Designing a minibinder against an Actinoplanes response regulator

The surface covered by the binder lay where a helix near the start of an Actinoplanes response regulator met a loop and the beginning of a helix near its end. It was largely nonpolar, with charged side chains and exposed backbone among the hydrocarbon. The binder, a helical protein of 67 residues, faced it with its first and third helices.

Target sequence: MADILVAENVLDLQDVLRRLFQRARHEVRVTGNGTDTLEQALEQAPDLLVMNPALPEIDGLEVCRRLRADLRTRDVPILILSVHQYPAEKDAARQAGADEYLGKPFHPAELLSRARVLLARNTG

Starting binder sequence: NKKEKKYKNKIAEKIVMKVWIRIIAGELKTLEEAEKYLDKLLKKYGDIFTKEDIKIMKNYIKDFMEQ

Here is the predicted structure of the unmutated complex.
Amino acid sequence: MADILVAENVLDLQDVLRRLFQRARHEVRVTGNGTDTLEQALEQAPDLLVMNPALPEIDGLEVCRRLRADLRTRDVPILILSVHQYPAEKDAARQAGADEYLGKPFHPAELLSRARVLLARNTG
Amino acid sequence: NKKEKKYKNKIAEKIVMKVWIRIIAGELKTLEEAEKYLDKLLKKYGDIFTKEDIKIMKNYIKDFMEQ
Repeated sequence: MADILVAENVLDLQDVLRRLFQRARHEVRVTGNGTDTLEQALEQAPDLLVMNPALPEIDGLEVCRRLRADLRTRDVPILILSVHQYPAEKDAARQAGADEYLGKPFHPAELLSRARVLLARNTG
Repeated sequence: NKKEKKYKNKIAEKIVMKVWIRIIAGELKTLEEAEKYLDKLLKKYGDIFTKEDIKIMKNYIKDFMEQ
């Protein structure tokens, strides 16, 4: 049982992700832009942030950088979900503080497996 | 031209993503259902996709569903 923040601006995918993690017995908050994502994460640090890097307003990599700069959220595990898998983009996400990068399209089992690994690291 | 090809690739990506989302939502359970939905989406974009483009998209969907 974890608190998962899902930042995704494509609404039908946001709904699928919410239901997927809720079905896995997690508490889920959803946002559609970088401003709301940053606000909600700083208000209450999630156990995992699952985020589209191409968010409106504040982009996802800038959200990563700001979360890493704040003591309240410095250690939040961050999983990036992106349609682009170019090495430079993966490297930029890692440098901004993302812990994992998963390409779209993905199988739900793969997403859940990666989320589980990230959540387990947080207990160490 | 390069600009037209990039535009077409963005549309193809969007179409494939729409199909994928409905698959993982459980709304498209068979390859037949997924291909029917793909064909419906392709009609909205007219004739910008060649027969080969459509074959590539269908193979991608088939490969995903067979994993």

All structures and changes in binding described here were computed, and none was confirmed by measurement. Each variant was made from the best design so far, called the parent, and compared with it. Edited residues always belonged to the binder, and the partners they touched belonged to the target.

The first variant combined I21A and I24L in helix 1. I21 had rested against target D12 and L13, and I24 against V16 and P108. Per the model, the pair probably lowered affinity greatly, and the parent was kept. No reliable bound arrangement emerged. Alanine removed most of one nonpolar side chain while leucine moved the branch point of another, so either could have spoiled the fit.

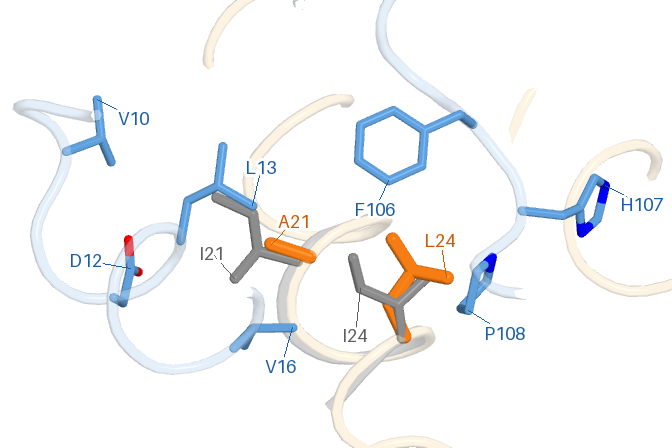
I21A and I24L, laid onto the parent's pose near target D12, L13, V16 and P108, with old side chains gray, new ones orange and target residues blue. Here and below, any dashes link polar atoms that lie close in one sampled model; some don't hold up in repeat predictions, and the text doesn't count them.

The next variant paired I24Y with F64P. I24 had touched target V16 and P108, while F64, in helix 3, had lain along P105, F106 and H107. With these edits, the modelled complex seemed far more loosely bound, and both were dropped. The binder could not be placed with confidence. Proline lacks an amide hydrogen and may have distorted the helix, and tyrosine may have been too bulky at 24.

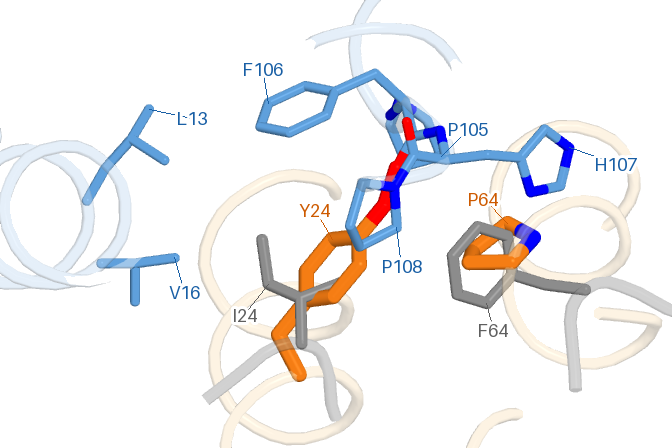
I24Y and F64P, with target V16, P105, F106, H107 and P108.

A25T, Y60L and F64M came together. A25 had only grazed target V16 and R19, Y60 had leaned on P105, and F64 had covered P105 through H107. Taken as a set, they appeared in the prediction to disfavor binding strongly, and the parent stood. The docking was uncertain. Flat aromatic rings pack well against proline, and losing both beside target P105 was a plausible cause.

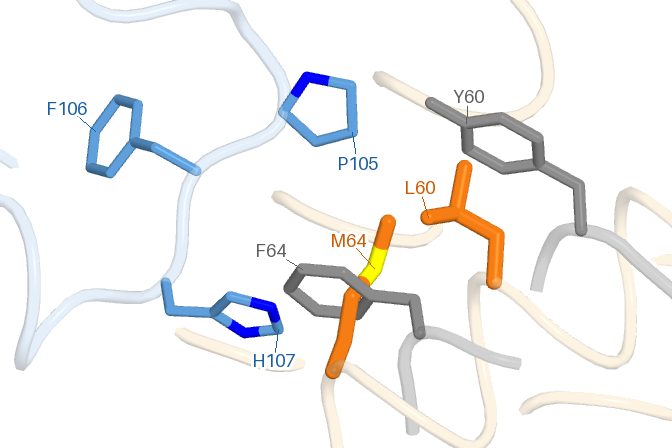
F64M and Y60L, with target P105, F106 and H107.

F64Y and Q67R altered the binder's C-terminal end. F64 had packed along target P105 through H107, and Q67 had both touched and hydrogen-bonded to H107. Per the model, the pair probably boosted affinity, and this variant became the parent. Y64 kept the ring's packing and added two hydrogen bonds, one to the backbone of target F106 and one from its own backbone to H107. R67 maintained glutamine's contacts. The new bonds suggested that a hydroxyl suited the exposed backbone here, although the two edits were not separated.

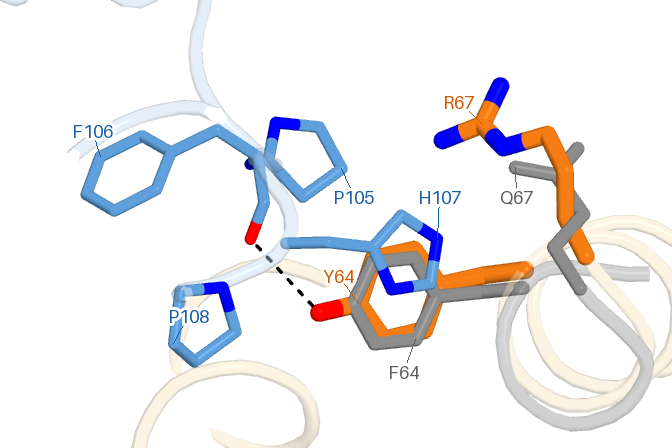
F64Y and Q67R, with target P105, F106, H107 and P108.

A25L and Y64K followed. A25 had brushed target V16 and R19, and Y64 had packed on P105 through H107 while making its two hydrogen bonds. With the pair, the predicted complex seemed much more loosely bound, so neither edit was kept. No dependable pose was found. A flexible, charged lysine probably could not replace the flat ring, and leucine may have added crowding.

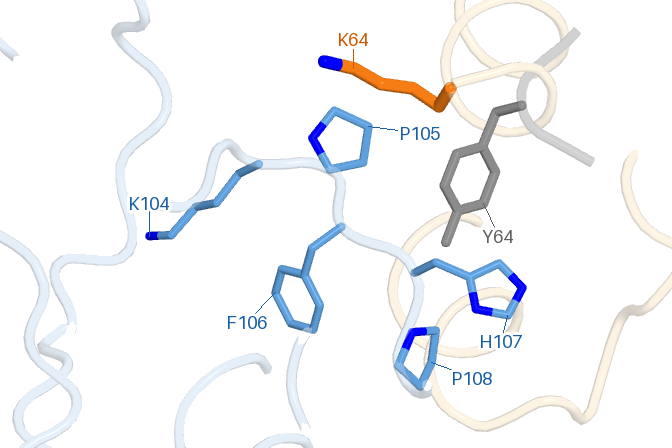
Y64K, with target K104, P105, F106, H107 and P108.

Another variant joined W20M to R67G. W20, in helix 1, had touched target L13, K104, P105 and F106 and hydrogen-bonded to the F106 backbone. R67 had held H107 through packing and a hydrogen bond. Together, the edits appeared to disfavor binding heavily in the calculation, and were discarded. The binder's position was unresolved. Methionine offered neither the breadth of tryptophan nor its ring NH, and glycine had no side chain, so both ends of the target loop likely lost support.

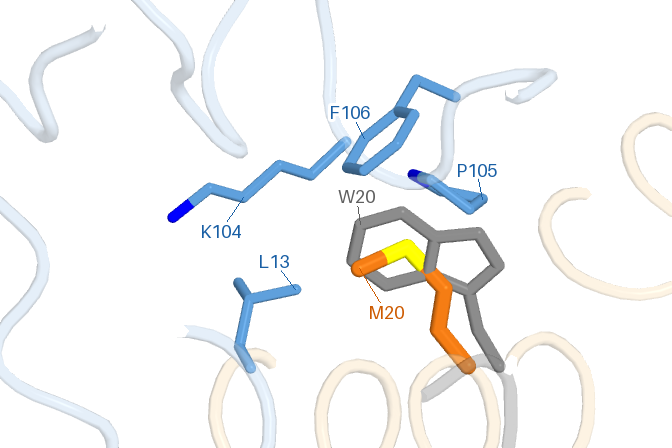
W20M, with target L13, K104, P105 and F106.

E13K, I24F and A25R all fell in helix 1. E13 had just reached target V83 and H84, I24 had met V16 and P108, and A25 had skimmed V16 and R19. Per the model, the trio probably lowered affinity sharply, leaving the parent in place. It gave no trustworthy complex. Phenylalanine may have overfilled the space at 24, and the new arginine could have been repelled by target R19.

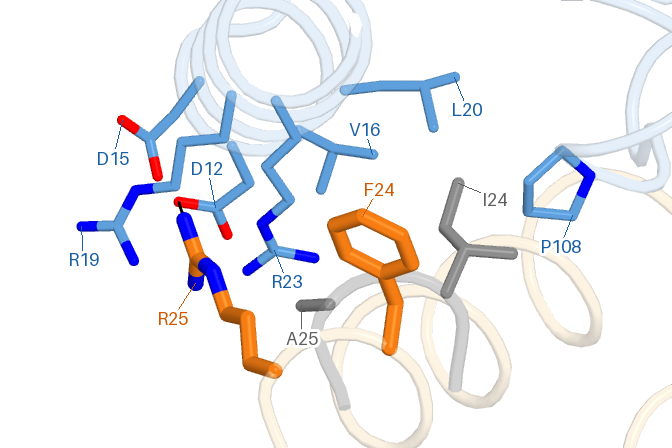
I24F and A25R, with target D12, D15, V16, R19 and P108.

I24F was also tried with E13H and I21Y. E13 had lain at the fringe by target V83 and H84, while the two isoleucines had covered D12, L13, V16 and P108. With this set, the computed complex seemed far more loosely bound, and nothing was carried forward. The pose was poorly defined. Two large rings one helical turn apart may have held the binder away from a surface that compact side chains had fitted.

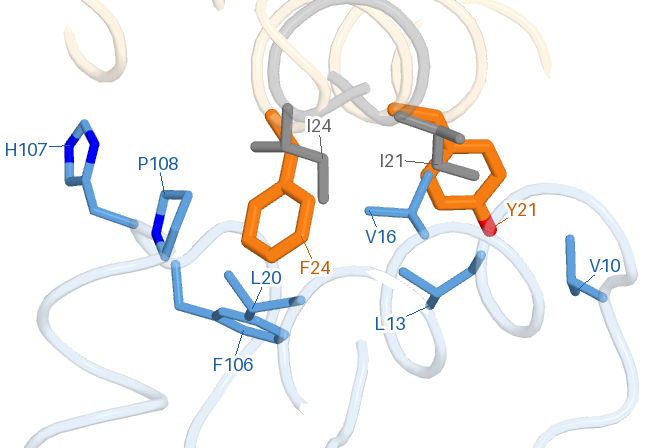
I24F and I21Y, with target V10, L13, V16 and P108.

M17R was combined with R67M. M17, in helix 1, had packed against target K104 and P105, and R67 had touched and hydrogen-bonded to H107. As a pair, they appeared to disfavor predicted binding strongly, and the parent was retained. No convincing placement resulted. Arginine at 17 would have brought positive charge beside target K104, and methionine at 67 would have given up a polar side chain, so either might have contributed.

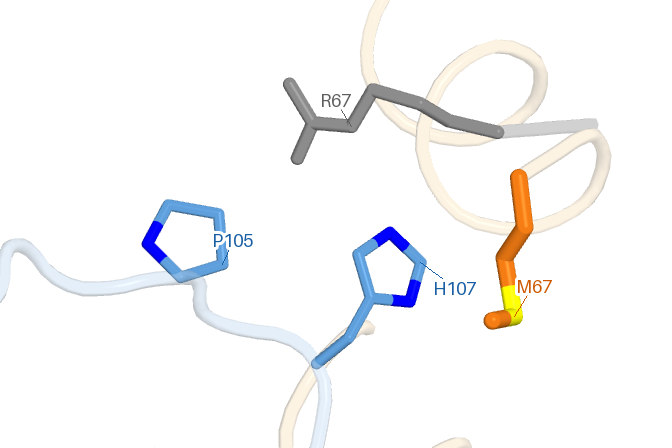
R67M, laid onto the parent's pose, with target P105 and H107.

The next edits were M17Q, I24T and Y60H. M17 had contacted target K104 and P105, I24 had contacted V16 and P108, and Y60 had rested on P105. Per the model, they probably lowered affinity by a wide margin, and all were left behind. The bound geometry was uncertain. Each edit made a packing residue more polar, which likely reduced the benefit of burying it away from water.

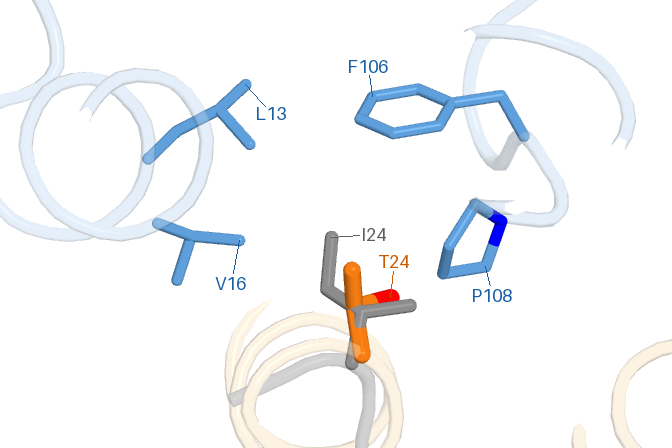
I24T, with target L13, V16, F106 and P108.

W20D and Y64F changed the two residues that hydrogen-bonded to the backbone of target F106. W20 had also spanned L13 and K104 through F106, and Y64 had spanned P105 through H107. With both edits, the modelled complex seemed much more loosely bound, and the parent remained. No firm pose emerged. Since the starting design had docked with phenylalanine at 64, suspicion fell mainly on W20D, which put a short, charged side chain in a largely nonpolar site.

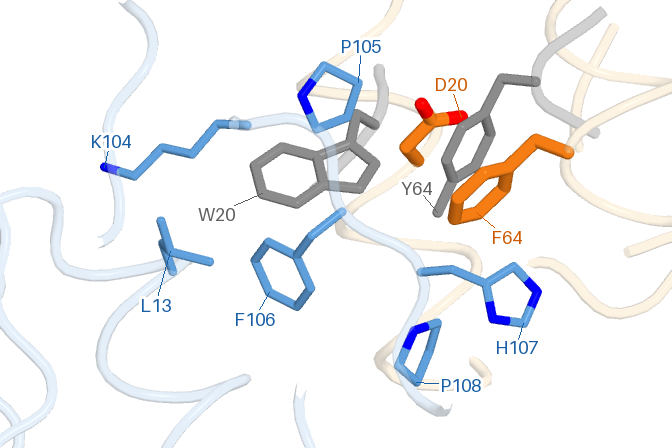
Y64F and W20D, with target L13, K104, P105, F106 and H107.

E13Y, Y60W and Y64R were tested together. E13 had grazed target V83 and H84, Y60 had touched P105, and Y64 had supplied packing and hydrogen bonds along P105 through H107. Taken together, they appeared to disfavor binding greatly in the model, and were not adopted. The binder had no reliable position. Arginine, like lysine, may have been a poor substitute for the ring at 64, though the added bulk at 13 or 60 could also have mattered.

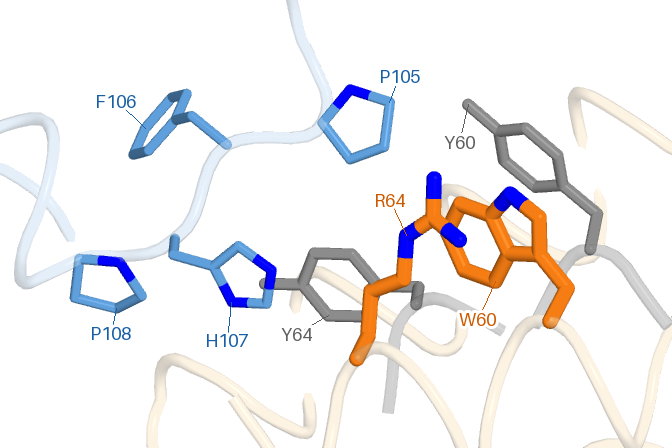
Y64R and Y60W, with target P105, F106, H107 and P108.

E13N and A25Q edited the margins, where E13 had lightly touched target V83 and H84, and A25 had lightly touched V16 and R19. Per the model, the pair probably lowered affinity, and the parent was kept. Q25 now packed on target V16, while the shorter N13 made no lasting contact. The added packing did not bring a net gain, and the contacts left the cause unclear.

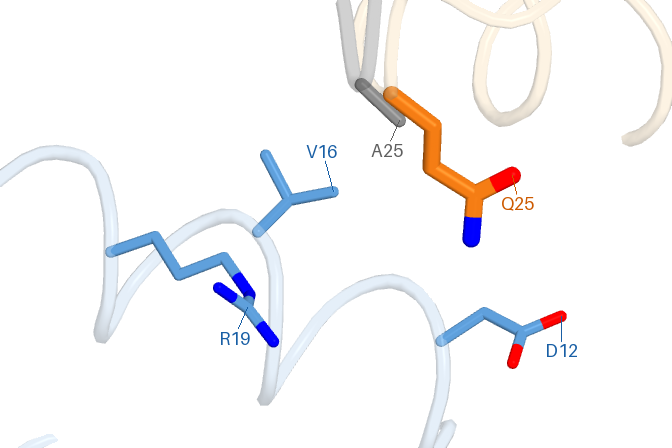
A25Q, with target D12, V16 and R19.

Y7R in helix 1, F49L in a loop and M57I in helix 3 replaced residues that had made no steady contact with the target. With these edits, the predicted complex seemed more tightly bound, and the variant became the parent. The new residues also stayed clear of the target, but binder M17 gained a contact with target V83. The edits may have adjusted how the binder's helices sat, an indirect effect that could not be assigned to any one of them.

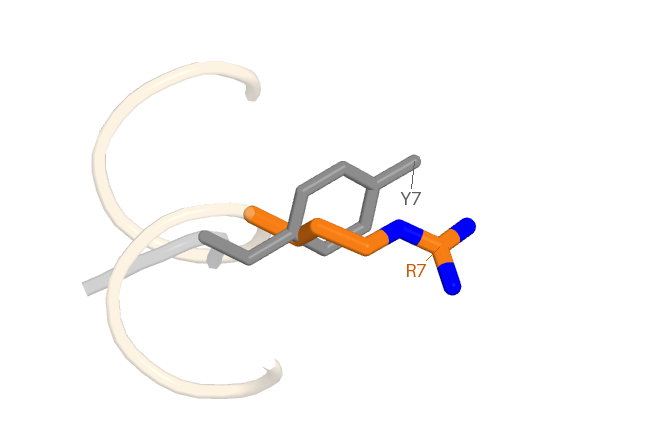
Y7R, with no target residue close enough to be drawn.

A25G was paired with Y60F. In the new parent, A25 had brushed target V16, and Y60 had packed on P105. The pair appeared roughly binding-neutral in the prediction, so the parent stayed. G25 remained in faint contact with target V16 and R19, and F60 still packed on P105. This suggested that the ring did the work at position 60 and that its hydroxyl was dispensable.

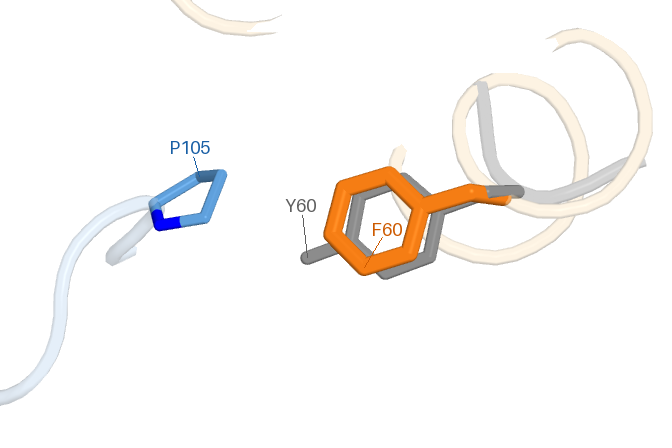
Y60F, with target P105.

K3E, E13Q and I48E came next. K3 in helix 1 and I48 in a loop had no lasting target contacts, whereas E13 packed on target V83 in this parent. Per the model, the edits probably left affinity about the same, and they were not carried forward. Q13 still packed on V83, and E3 and E48 stayed off the interface. Glutamine matched the length of glutamate, so reach may have mattered more than charge at 13.

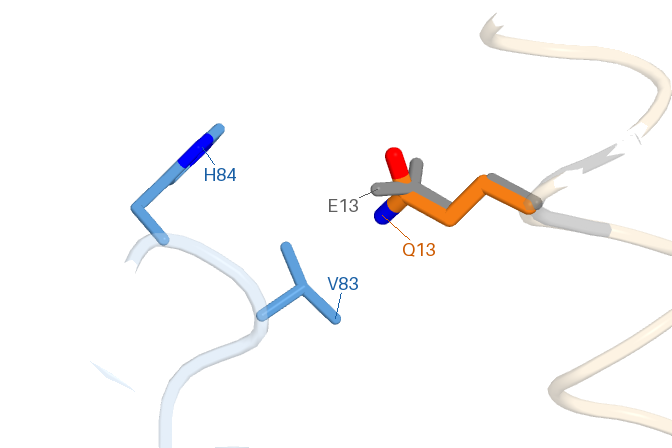
E13Q, with target V83 and H84.

E13Y was then combined with I21V. E13 had rested on target V83, and I21 on D12 and L13. With the pair, the computed complex seemed more loosely bound, and the parent was kept. Both new residues retained the same partners, so the contacts alone did not explain the loss. Valine, one carbon smaller, may have packed less fully, or tyrosine may have fitted awkwardly.

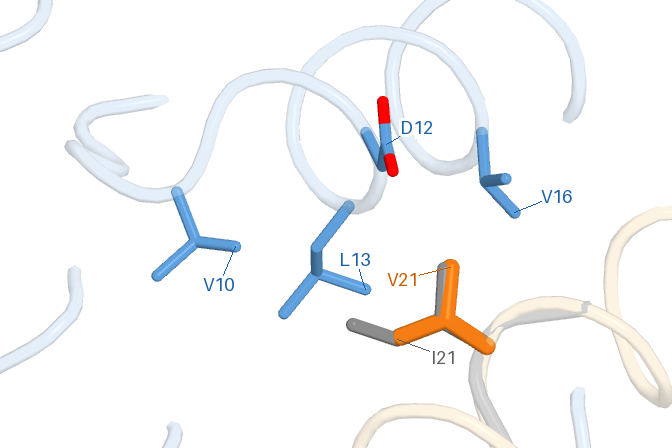
I21V, with target V10, D12, L13 and V16.

The best design overall carried Y7R, F49L, M57I, F64Y and Q67R. It was predicted to bind far better than the starting design, with a confidently modelled interface. R67 still packed on target H107 in this structure, though without its earlier hydrogen bond.

Final binder sequence: NKKEKKRKNKIAEKIVMKVWIRIIAGELKTLEEAEKYLDKLLKKYGDILTKEDIKIIKNYIKDYMER

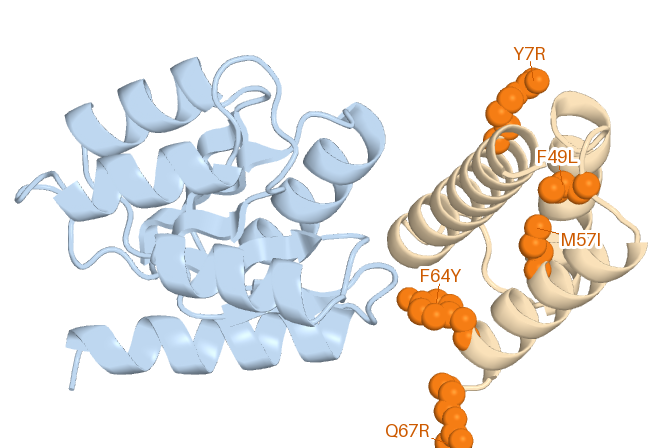
The whole final complex, with the target pale blue, the binder pale orange and the side chains that differ from the start as orange spheres.

Because every variant combined edits, the preferences at single positions remained inferences. The predictions favored aromatic rings around the target's K104 to H107 loop. Binder W20 and Y64 each combined broad packing with a hydrogen bond to the target F106 backbone, while either tyrosine or phenylalanine at 60 could cover P105. Isoleucines at binder 21 and 24 suited target D12, L13, V16 and P108, and a flexible, nonpolar methionine at 17 bridged V83, K104 and P105. At the edges, the predictions accepted glutamate or glutamine at 13, alanine or glycine at 25, and a long polar side chain at 67.

The predictions disfavored variants that removed the rings at 20, 60 or 64, resized or reshaped the isoleucines, enlarged residue 25, or put charge or proline into the central packing positions. With those contacts preserved, they also favored one set of edits away from the interface, suggesting that the scaffold holding these side chains mattered too.